# Fitting a nanobody to a DNA-binding protein, swap by swap

A phenylalanine sits just past the end of a helix in the target, a DNA-binding protein, and offers its ring to a binder. The site also includes two tyrosines and a helix that mixes hydrophobic and charged side chains. Our binder is a 115-residue nanobody. Every structure here is computed, and every outcome comes from comparing predicted interfaces, with nothing measured.

Target sequence: MRPFLTSDDVMAITGYSRSQAYLIISELNRELEKQGYMTRRGCVPSRFFCKKYFVDEDQVEEVLTCNTVLAQSAAPI

Starting nanobody: QVQLVESGGGLVQAGGSLRLSCAASGFTFFIYGMAWYRQAPGKEREWVAAIGGSGRSTKYADSVKGRFTISRDNAKNTVYLQMNSLKPEDTAVYYCYVDAYGDYWGQGTQVTVSA

Co-folded model of the target and the binder:
């Protein structure tokens, strides 16, 4: 499990737009800051996201792994 | 202020169906997963079902799999629990739940299933 999720990761997990994914990340980081944690703009701790969004870490891992494989198959890097 | 209001409970005979609703306000609904819990008299509150923020991911307790369906309408800020093939052991107060800047519960709606 990657420790942090970017807007691309959140889009893949949720199906939301990039603007909605940024809103999710921003709002969850604000909640973490209220709990006394330091945060970084543009990413959210993966375990915190899973806790708040109500998805299993295993389901997230599967989605992100599948998208990575499909992207590599469609275009060489 | 987070507020959750359940409705749709009632008395139904075994084998019957009910649909519960939970109207939510005071937080950005689409960000947060939602869940249903229930509590029978003299027992601890138990988890029933959960749904991810977009509605794409669902999970159920083993005791209700195949009979209950959780869903949500993010345009109406509402989560639903469709309960089919009801059994007397489903009798409980059903609570809606969210963890958005803390744990919030609705007041509950009574479901009573008679034999």

Numbering runs sequentially along each chain, without an antibody scheme. In the nanobody's first binding loop, CDR1, Phe30, Ile31 and Tyr32 lie along the target helix carrying Ile24 and Leu28. CDR2 hydrogen-bonds to target Tyr16 and Tyr53, while CDR3 reaches target Glu27, Lys52 and the phenylalanine, Phe54. Each mutant is built from, and compared with, the best design so far, called the reference.

## Tyr32 to Ile, Lys59 to Ser, Tyr101 to Asp

According to the prediction, these swaps make the binder far worse at holding the target. They remove Tyr32's hydrogen bond to target Glu31, Lys59's salt bridge to target Asp56 and Tyr101's hydrogen bond to target Glu27. Asp101 may also be repelled by the glutamates, but no reliable pose emerges. The start remains the reference.

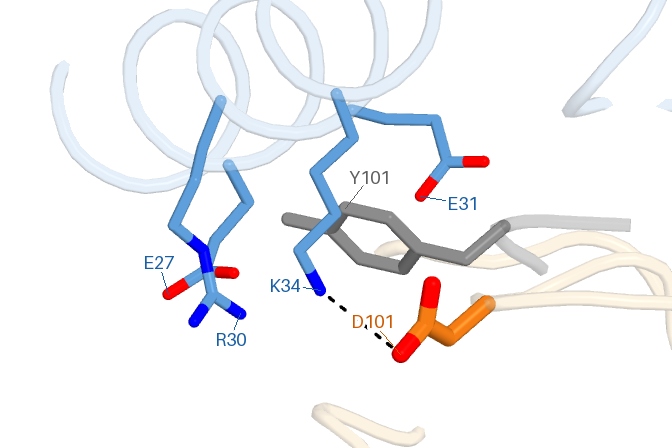
Tyr101 to Asp, with the old side chain gray, the new one orange, and target Glu27, Arg30, Glu31 and Lys34 blue. Here and below, any dashes link polar atoms that lie close in one sampled model; some don't hold up in repeat predictions, and the text doesn't count them.

## Ser57 to Gly

Our model suggests that Ser57 to Gly enhances recognition of the target. This CDR2 position trades a hydrogen bond to target Gln59 for a backbone one to target Ala71, and binder Arg56 settles against target Val69 and Leu70. Glycine's flexibility may help the loop meet that stretch. This mutant becomes the reference.

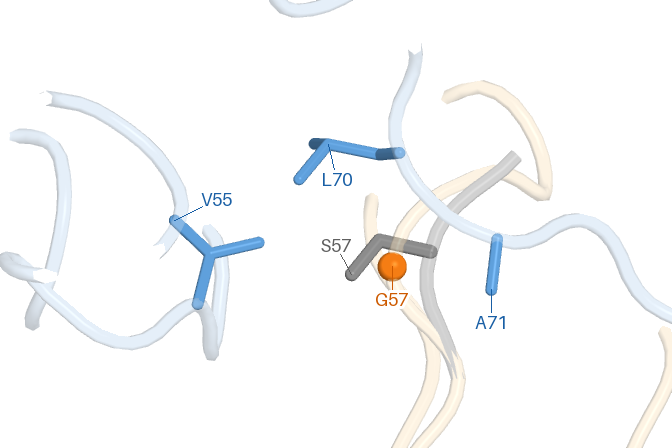
Ser57 to Gly near target Val55, Leu70 and Ala71, with the old binder laid onto the new pose.

## Gly33 to Arg

With Gly33 to Arg in CDR1, the predicted grip loosens sharply. The arginine keeps the backbone hydrogen bond to target Lys52, adds a bond to target Lys51's backbone and lies against target Tyr53 and Val55. Meanwhile, binder Ala35 and Ala50 leave target Phe54. These mixed changes do not explain so large a drop, and the reference stands.

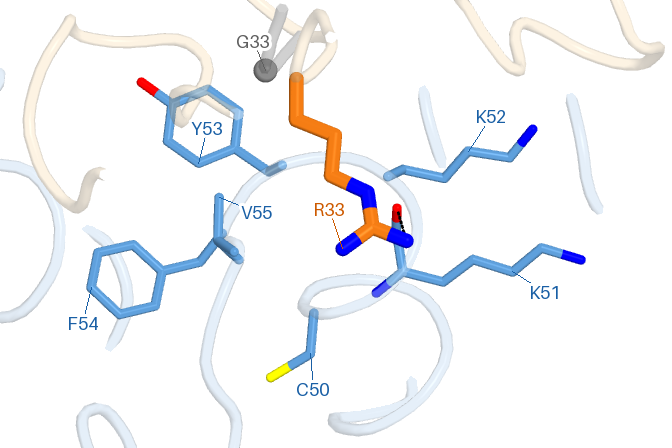
Gly33 to Arg beside target Cys50 through Val55.

## Ala35 to Trp, Gly53 to Met, Tyr101 to Lys

The sequence containing these swaps is predicted to bind much more loosely. In the reference, Ala35 touches target Phe54, and Gly53's backbone bonds to target Tyr16 and Tyr53. Bulky replacements may not fit, and Lys101 gives up the ring that lies on the target helix. The mutant cannot be placed reliably and is dropped.

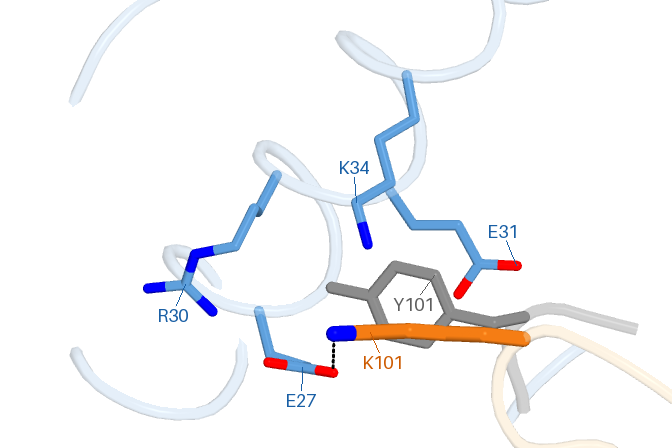
Tyr101 to Lys beside target Glu27, Arg30, Glu31 and Lys34.

## Arg56 to Met

If we introduce Arg56 to Met, we expect looser binding. The CDR2 arginine rests against target Thr14, Val69, Leu70 and Gln72, whereas methionine only grazes Leu70. Binder Ala35 and Ala50 also lose target Phe54. In this pose the arginine probably supplies useful packing, so it stays.

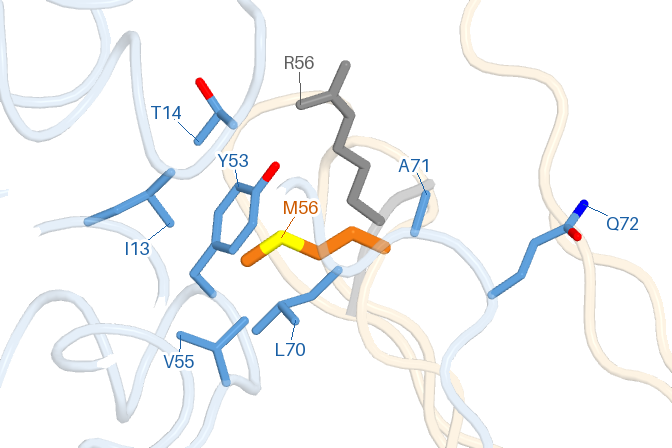
Arg56 to Met near target Thr14, Leu70 and Gln72.

## Tyr32 to Pro, Tyr97 to Leu, Tyr101 to Phe

The prediction has this trio holding the target far less well. In the reference, Tyr32 covers target Leu28 and Lys52, Tyr97 meets target Phe54, and Tyr101 bonds to target Glu27. Proline may distort CDR1, leucine offers no ring, and phenylalanine lacks the hydroxyl. No trustworthy pose tests these ideas, and the reference is unchanged.

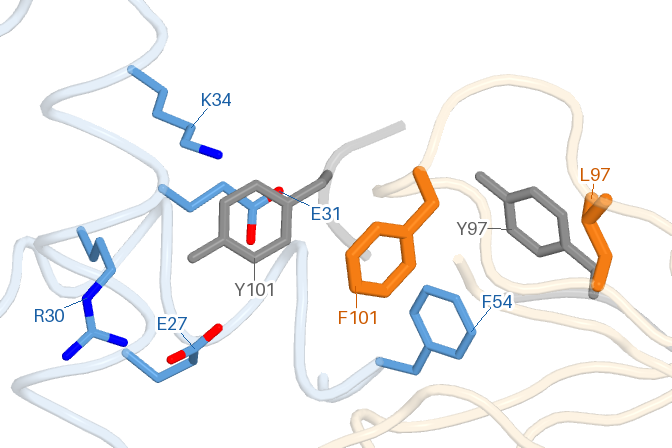
Tyr101 to Phe and Tyr97 to Leu, laid onto the earlier pose near target Glu27, Glu31 and Phe54.

## Ile31 to Leu, Tyr32 to Phe

Our model suggests that these conservative swaps greatly hinder recognition. Ile31 nestles among target Ile24, Glu27 and Leu28, and leucine branches differently. Phe32 cannot make tyrosine's hydrogen bond to target Glu31. Either change could matter, as the mutant finds no dependable pose. Neither is kept.

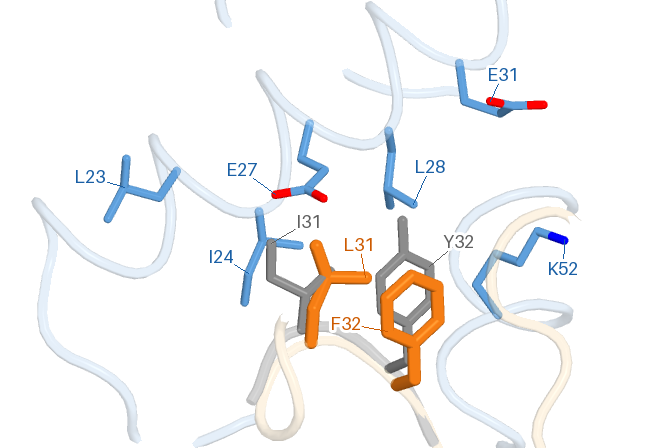
Ile31 to Leu and Tyr32 to Phe near target Ile24, Leu28, Glu31 and Lys52.

## Gly55 to Asp

The modelled grip of the Gly55 to Asp mutant loosens. The CDR2 glycine only brushes target Ala71, Gln72 and Ser73, and aspartate finds no lasting partner. Binder Gly53 and Ser54 lose backbone hydrogen bonds to target Tyr53 and Tyr16, respectively, suggesting that Gly55 helps shape the loop. It stays.

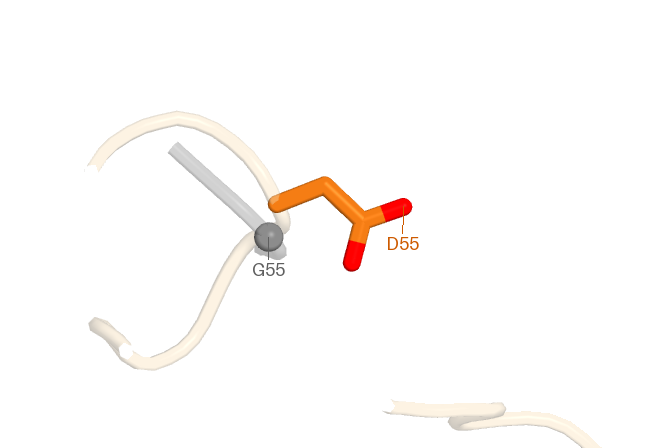
Gly55 to Asp, with no target residue close enough to draw.

## Tyr32 to Arg, Ser54 to Phe, Tyr101 to His

With these swaps, the sequence is computed to bind far more loosely. Little Ser54 hydrogen-bonds among target Thr14, Tyr16 and Tyr53, where a phenyl ring may be too large. Both binder tyrosines facing target Glu31 also go. The mutant's placement is uncertain, and we discard it.

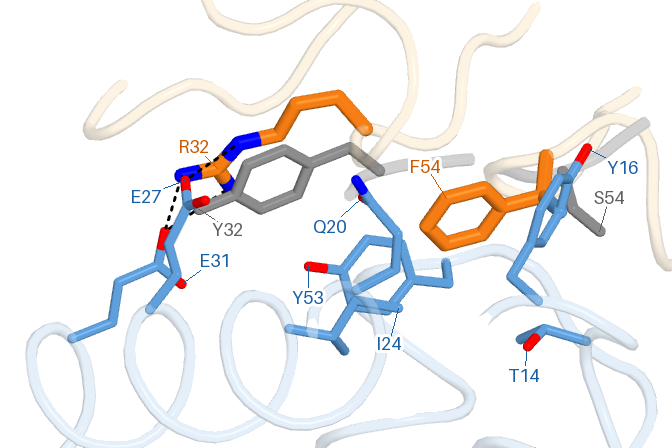
Ser54 to Phe and Tyr32 to Arg near target Thr14, Tyr16, Glu31 and Tyr53.

## Asp99 to Glu, Tyr101 to Phe, Gly102 to Arg

If we make these CDR3 swaps, we see much looser predicted binding. Glu99 keeps the salt bridges to target Lys51 and Lys52 but loses aspartate's packing against target Lys52 and Phe54. Phe101 still lies on target Glu31 and Lys34 without tyrosine's hydrogen bonds, and Arg102 makes no stable contact. Binder Tyr32 also leaves target Leu28. Preserving charge and ring shape seems insufficient, so the reference holds.

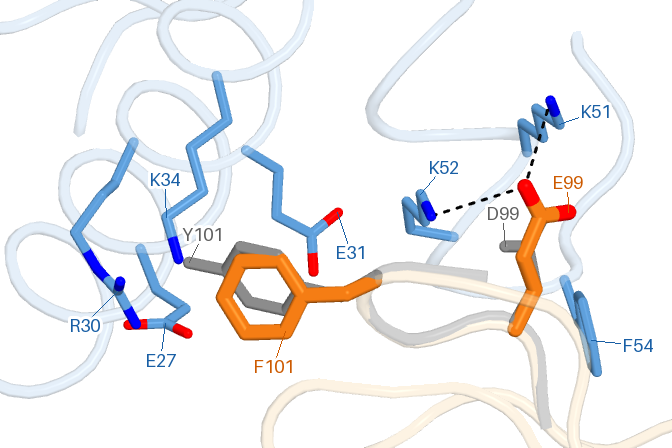
Asp99 to Glu and Tyr101 to Phe near target Glu27, Glu31, Lys51 and Lys52.

## Thr58 to Lys, Asp99 to His, Tyr101 to Arg

According to the prediction, this set makes the binder much worse at holding the target. Thr58 lies along target Ala71 to Ser73 in the reference. The swaps also remove the acid paired with target Lys51 and Lys52 and could put Arg101 near target Lys34. Repulsion is plausible, though no clear pose confirms it. None is retained.

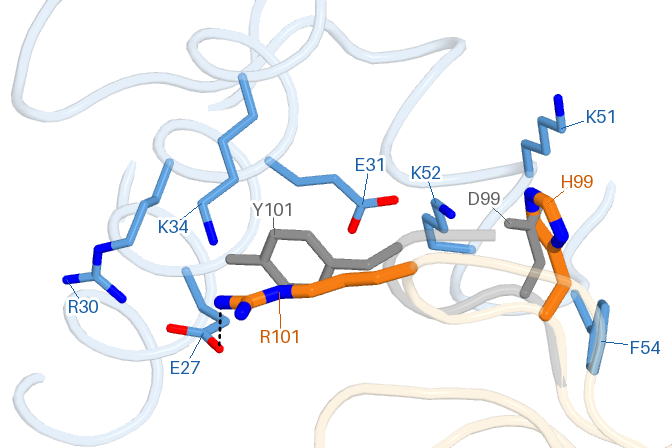
Tyr101 to Arg and Asp99 to His near target Glu31, Lys34, Lys51 and Lys52.

## Thr28 to Tyr, Gly33 to Arg, Gly52 to Asp

Our model suggests that these swaps together enhance recognition. The pose shifts, and Tyr28 reaches target Leu23 and Glu27, where threonine has no lasting contact. Arg33 hydrogen-bonds to the backbone of target Lys51 and Phe54. Asp52 rests against target Phe54, whereas glycine merely skims target Tyr53.

Arg33 alone is strongly unfavorable, so its effect appears to depend on its company. Asp52 might balance its charge, or Tyr28 might supply the gain. All three enter the new reference.

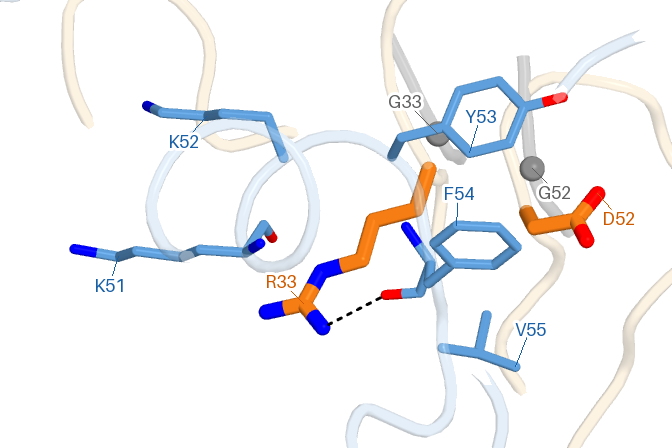
Gly33 to Arg and Gly52 to Asp beside target Lys51 through Val55.

## Asp103 to Glu

The predicted grip of the Asp103 to Glu mutant neither tightens nor loosens appreciably. Neither acid engages the target steadily from this CDR3 position, which probably makes the extra length harmless. The reference keeps Asp103.

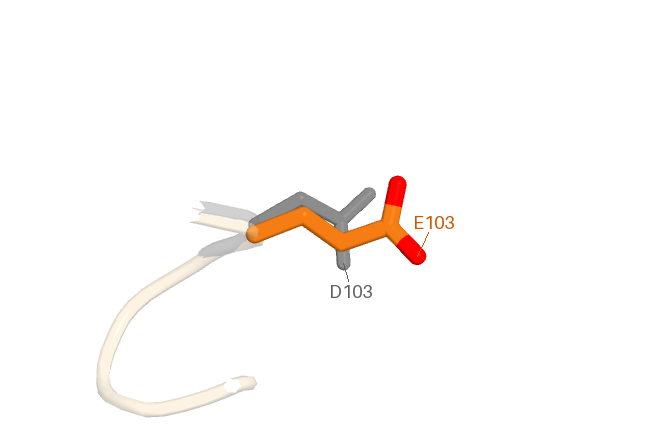
Asp103 to Glu, with no target residue near enough to show.

## Arg56 to Ser

The sequence containing Arg56 to Ser is predicted to bind about as tightly as the reference. In the shifted pose, arginine bonds to the backbone of target Ile13 and Thr14, and serine loses those bonds. The earlier packing around target Leu70 is already gone, which may explain why replacing arginine now costs little. Arg56 is retained.

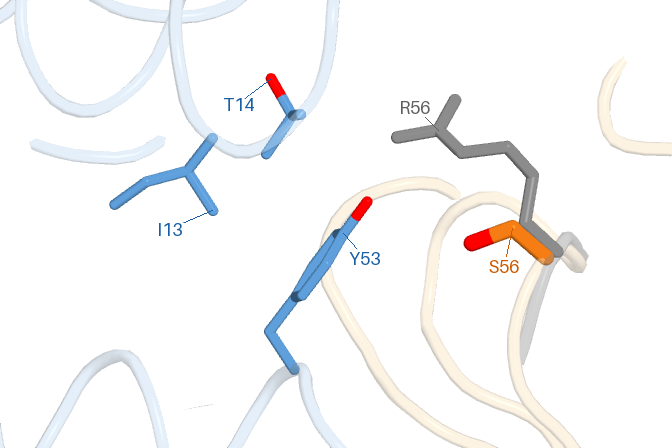
Arg56 to Ser near target Ile13, Thr14 and Tyr53.

## Ser54 to Gly, Gly57 to Ser

If we introduce this pair, we expect tighter binding. Gly54 gives up serine's side-chain hydrogen bond to target Tyr53, keeps the backbone one and adds another to target Tyr16. Position 57 goes from grazing target Val55 to bonding with target Gln59 again. Glycine may ease the turn while serine suits the shifted pose, but their shares cannot be separated. This mutant becomes the reference.

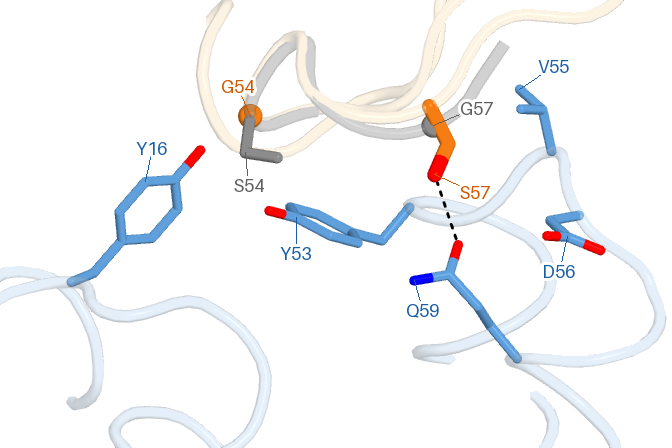
Ser54 to Gly and Gly57 to Ser near target Tyr16, Tyr53 and Gln59.

## Gly53 to Trp, Arg56 to Leu, Tyr101 to Arg

By the prediction, these swaps leave the binder far worse at holding the target. Arg56 now hardly reaches it, so the likelier causes lie elsewhere. Trp53 may crowd the backbone's approach to target Tyr16 and Tyr53, and Arg101 replaces a ring lying against positively charged target Arg30 and Lys34. No convincing pose forms, and the reference stays.

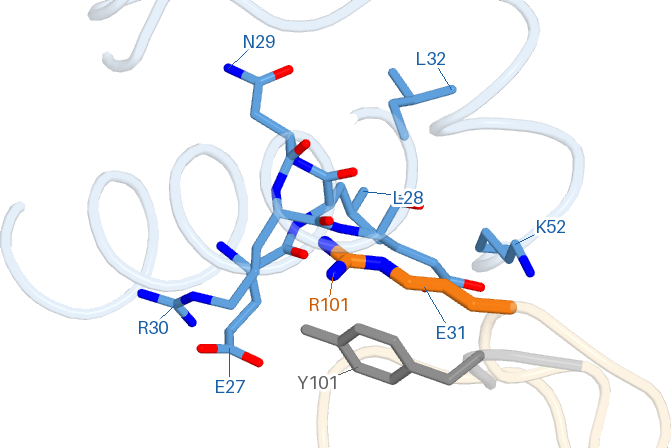
Tyr101 to Arg, laid onto the earlier pose near target Glu27, Arg30 and Glu31.

## Ser57 to Asp, Asp99 to Gln

Our model suggests that this pair hinders recognition. Asp57 touches target Gln59 without serine's hydrogen bond. Gln99 relieves the like-charge approach to target Glu31 but forfeits the salt bridge to target Lys52. Binder Arg33 and Asp52 also lose some packing. The losses apparently outweigh the relief, so neither swap is kept.

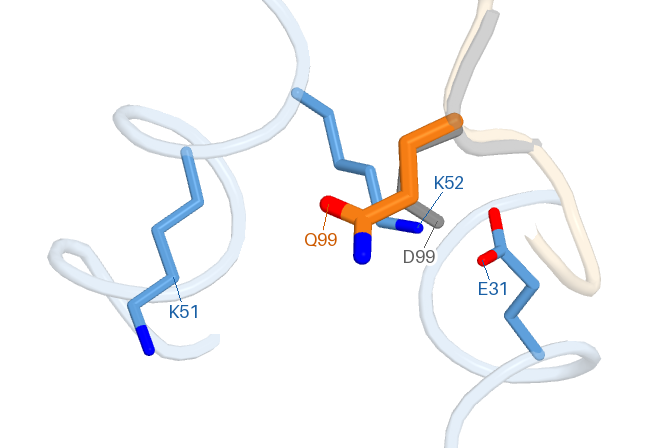
Asp99 to Gln near target Glu31, Lys51 and Lys52.

## Tyr32 to Leu, Arg33 to Phe, Gly53 to Asp

The computed grip of this mutant loosens greatly. Leu32 cannot reproduce tyrosine's hydrogen bond to target Glu31, nor Phe33 arginine's bonds to the backbone of target Lys51 and Phe54. Asp53 adds bulk and charge beside target Tyr53. With the pose unresolved, any of these could contribute. The reference is unchanged.

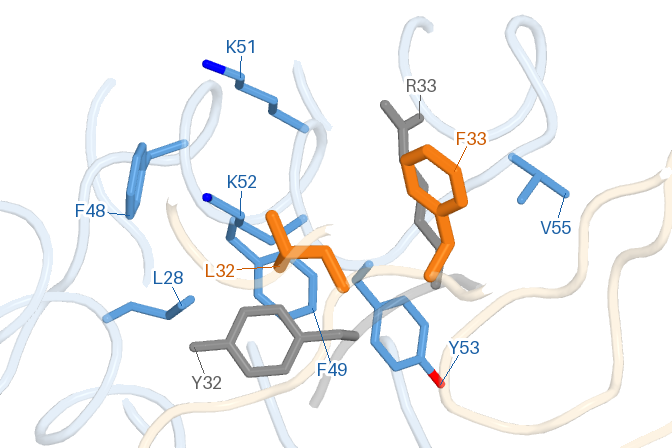
Arg33 to Phe and Tyr32 to Leu, laid onto the earlier pose near target Leu28, Lys51, Lys52 and Tyr53.

## The final design

The best design comes from the Ser54 to Gly, Gly57 to Ser mutant. Relative to the start, it carries Tyr28, Arg33, Asp52 and Gly54, with Ser57 restored. Its interface is confidently modelled, and its predicted binding is far better than the start's.

Final sequence: QVQLVESGGGLVQAGGSLRLSCAASGFYFFIYRMAWYRQAPGKEREWVAAIDGGGRSTKYADSVKGRFTISRDNAKNTVYLQMNSLKPEDTAVYYCYVDAYGDYWGQGTQVTVSA

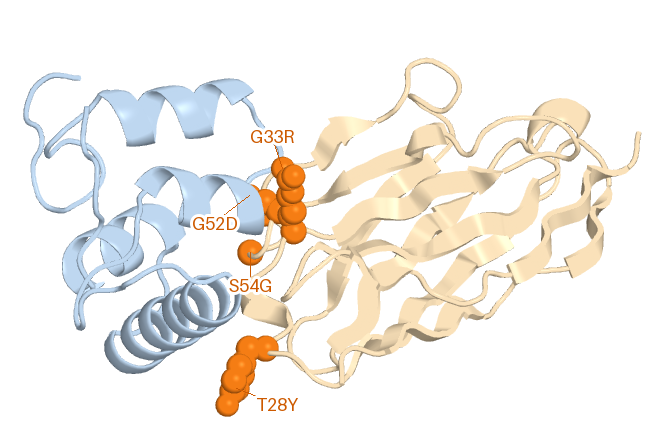
The final complex, with the target pale blue, the binder pale orange and side chains that differ from the start as orange spheres.

## What this target wants

Along the target helix, the predictions favor aromatic and hydrophobic binder residues: Tyr28, Phe30 and Ile31 over target Leu23, Ile24 and Leu28. They also favor Tyr32 and Tyr101, whose rings pack while their hydroxyls reach target Glu31 and Glu27. Every mutant replacing either of those two tyrosines fares far worse, although each carries other swaps.

Around target Lys52 to Val55, the predictions favor binder Asp99 for its salt bridge, and Arg33 when accompanied by Tyr28 and Asp52. Near target Tyr16 and Tyr53, they favor glycines at binder positions 53 to 55, which probably let the backbone approach closely. Binder Ser57 suits target Gln59 in the final pose, while binder positions 56 and 103 show some latitude.

The predictions argue against bulk or charge in that glycine turn, removing the acid at binder position 99, and adding Arg33 alone.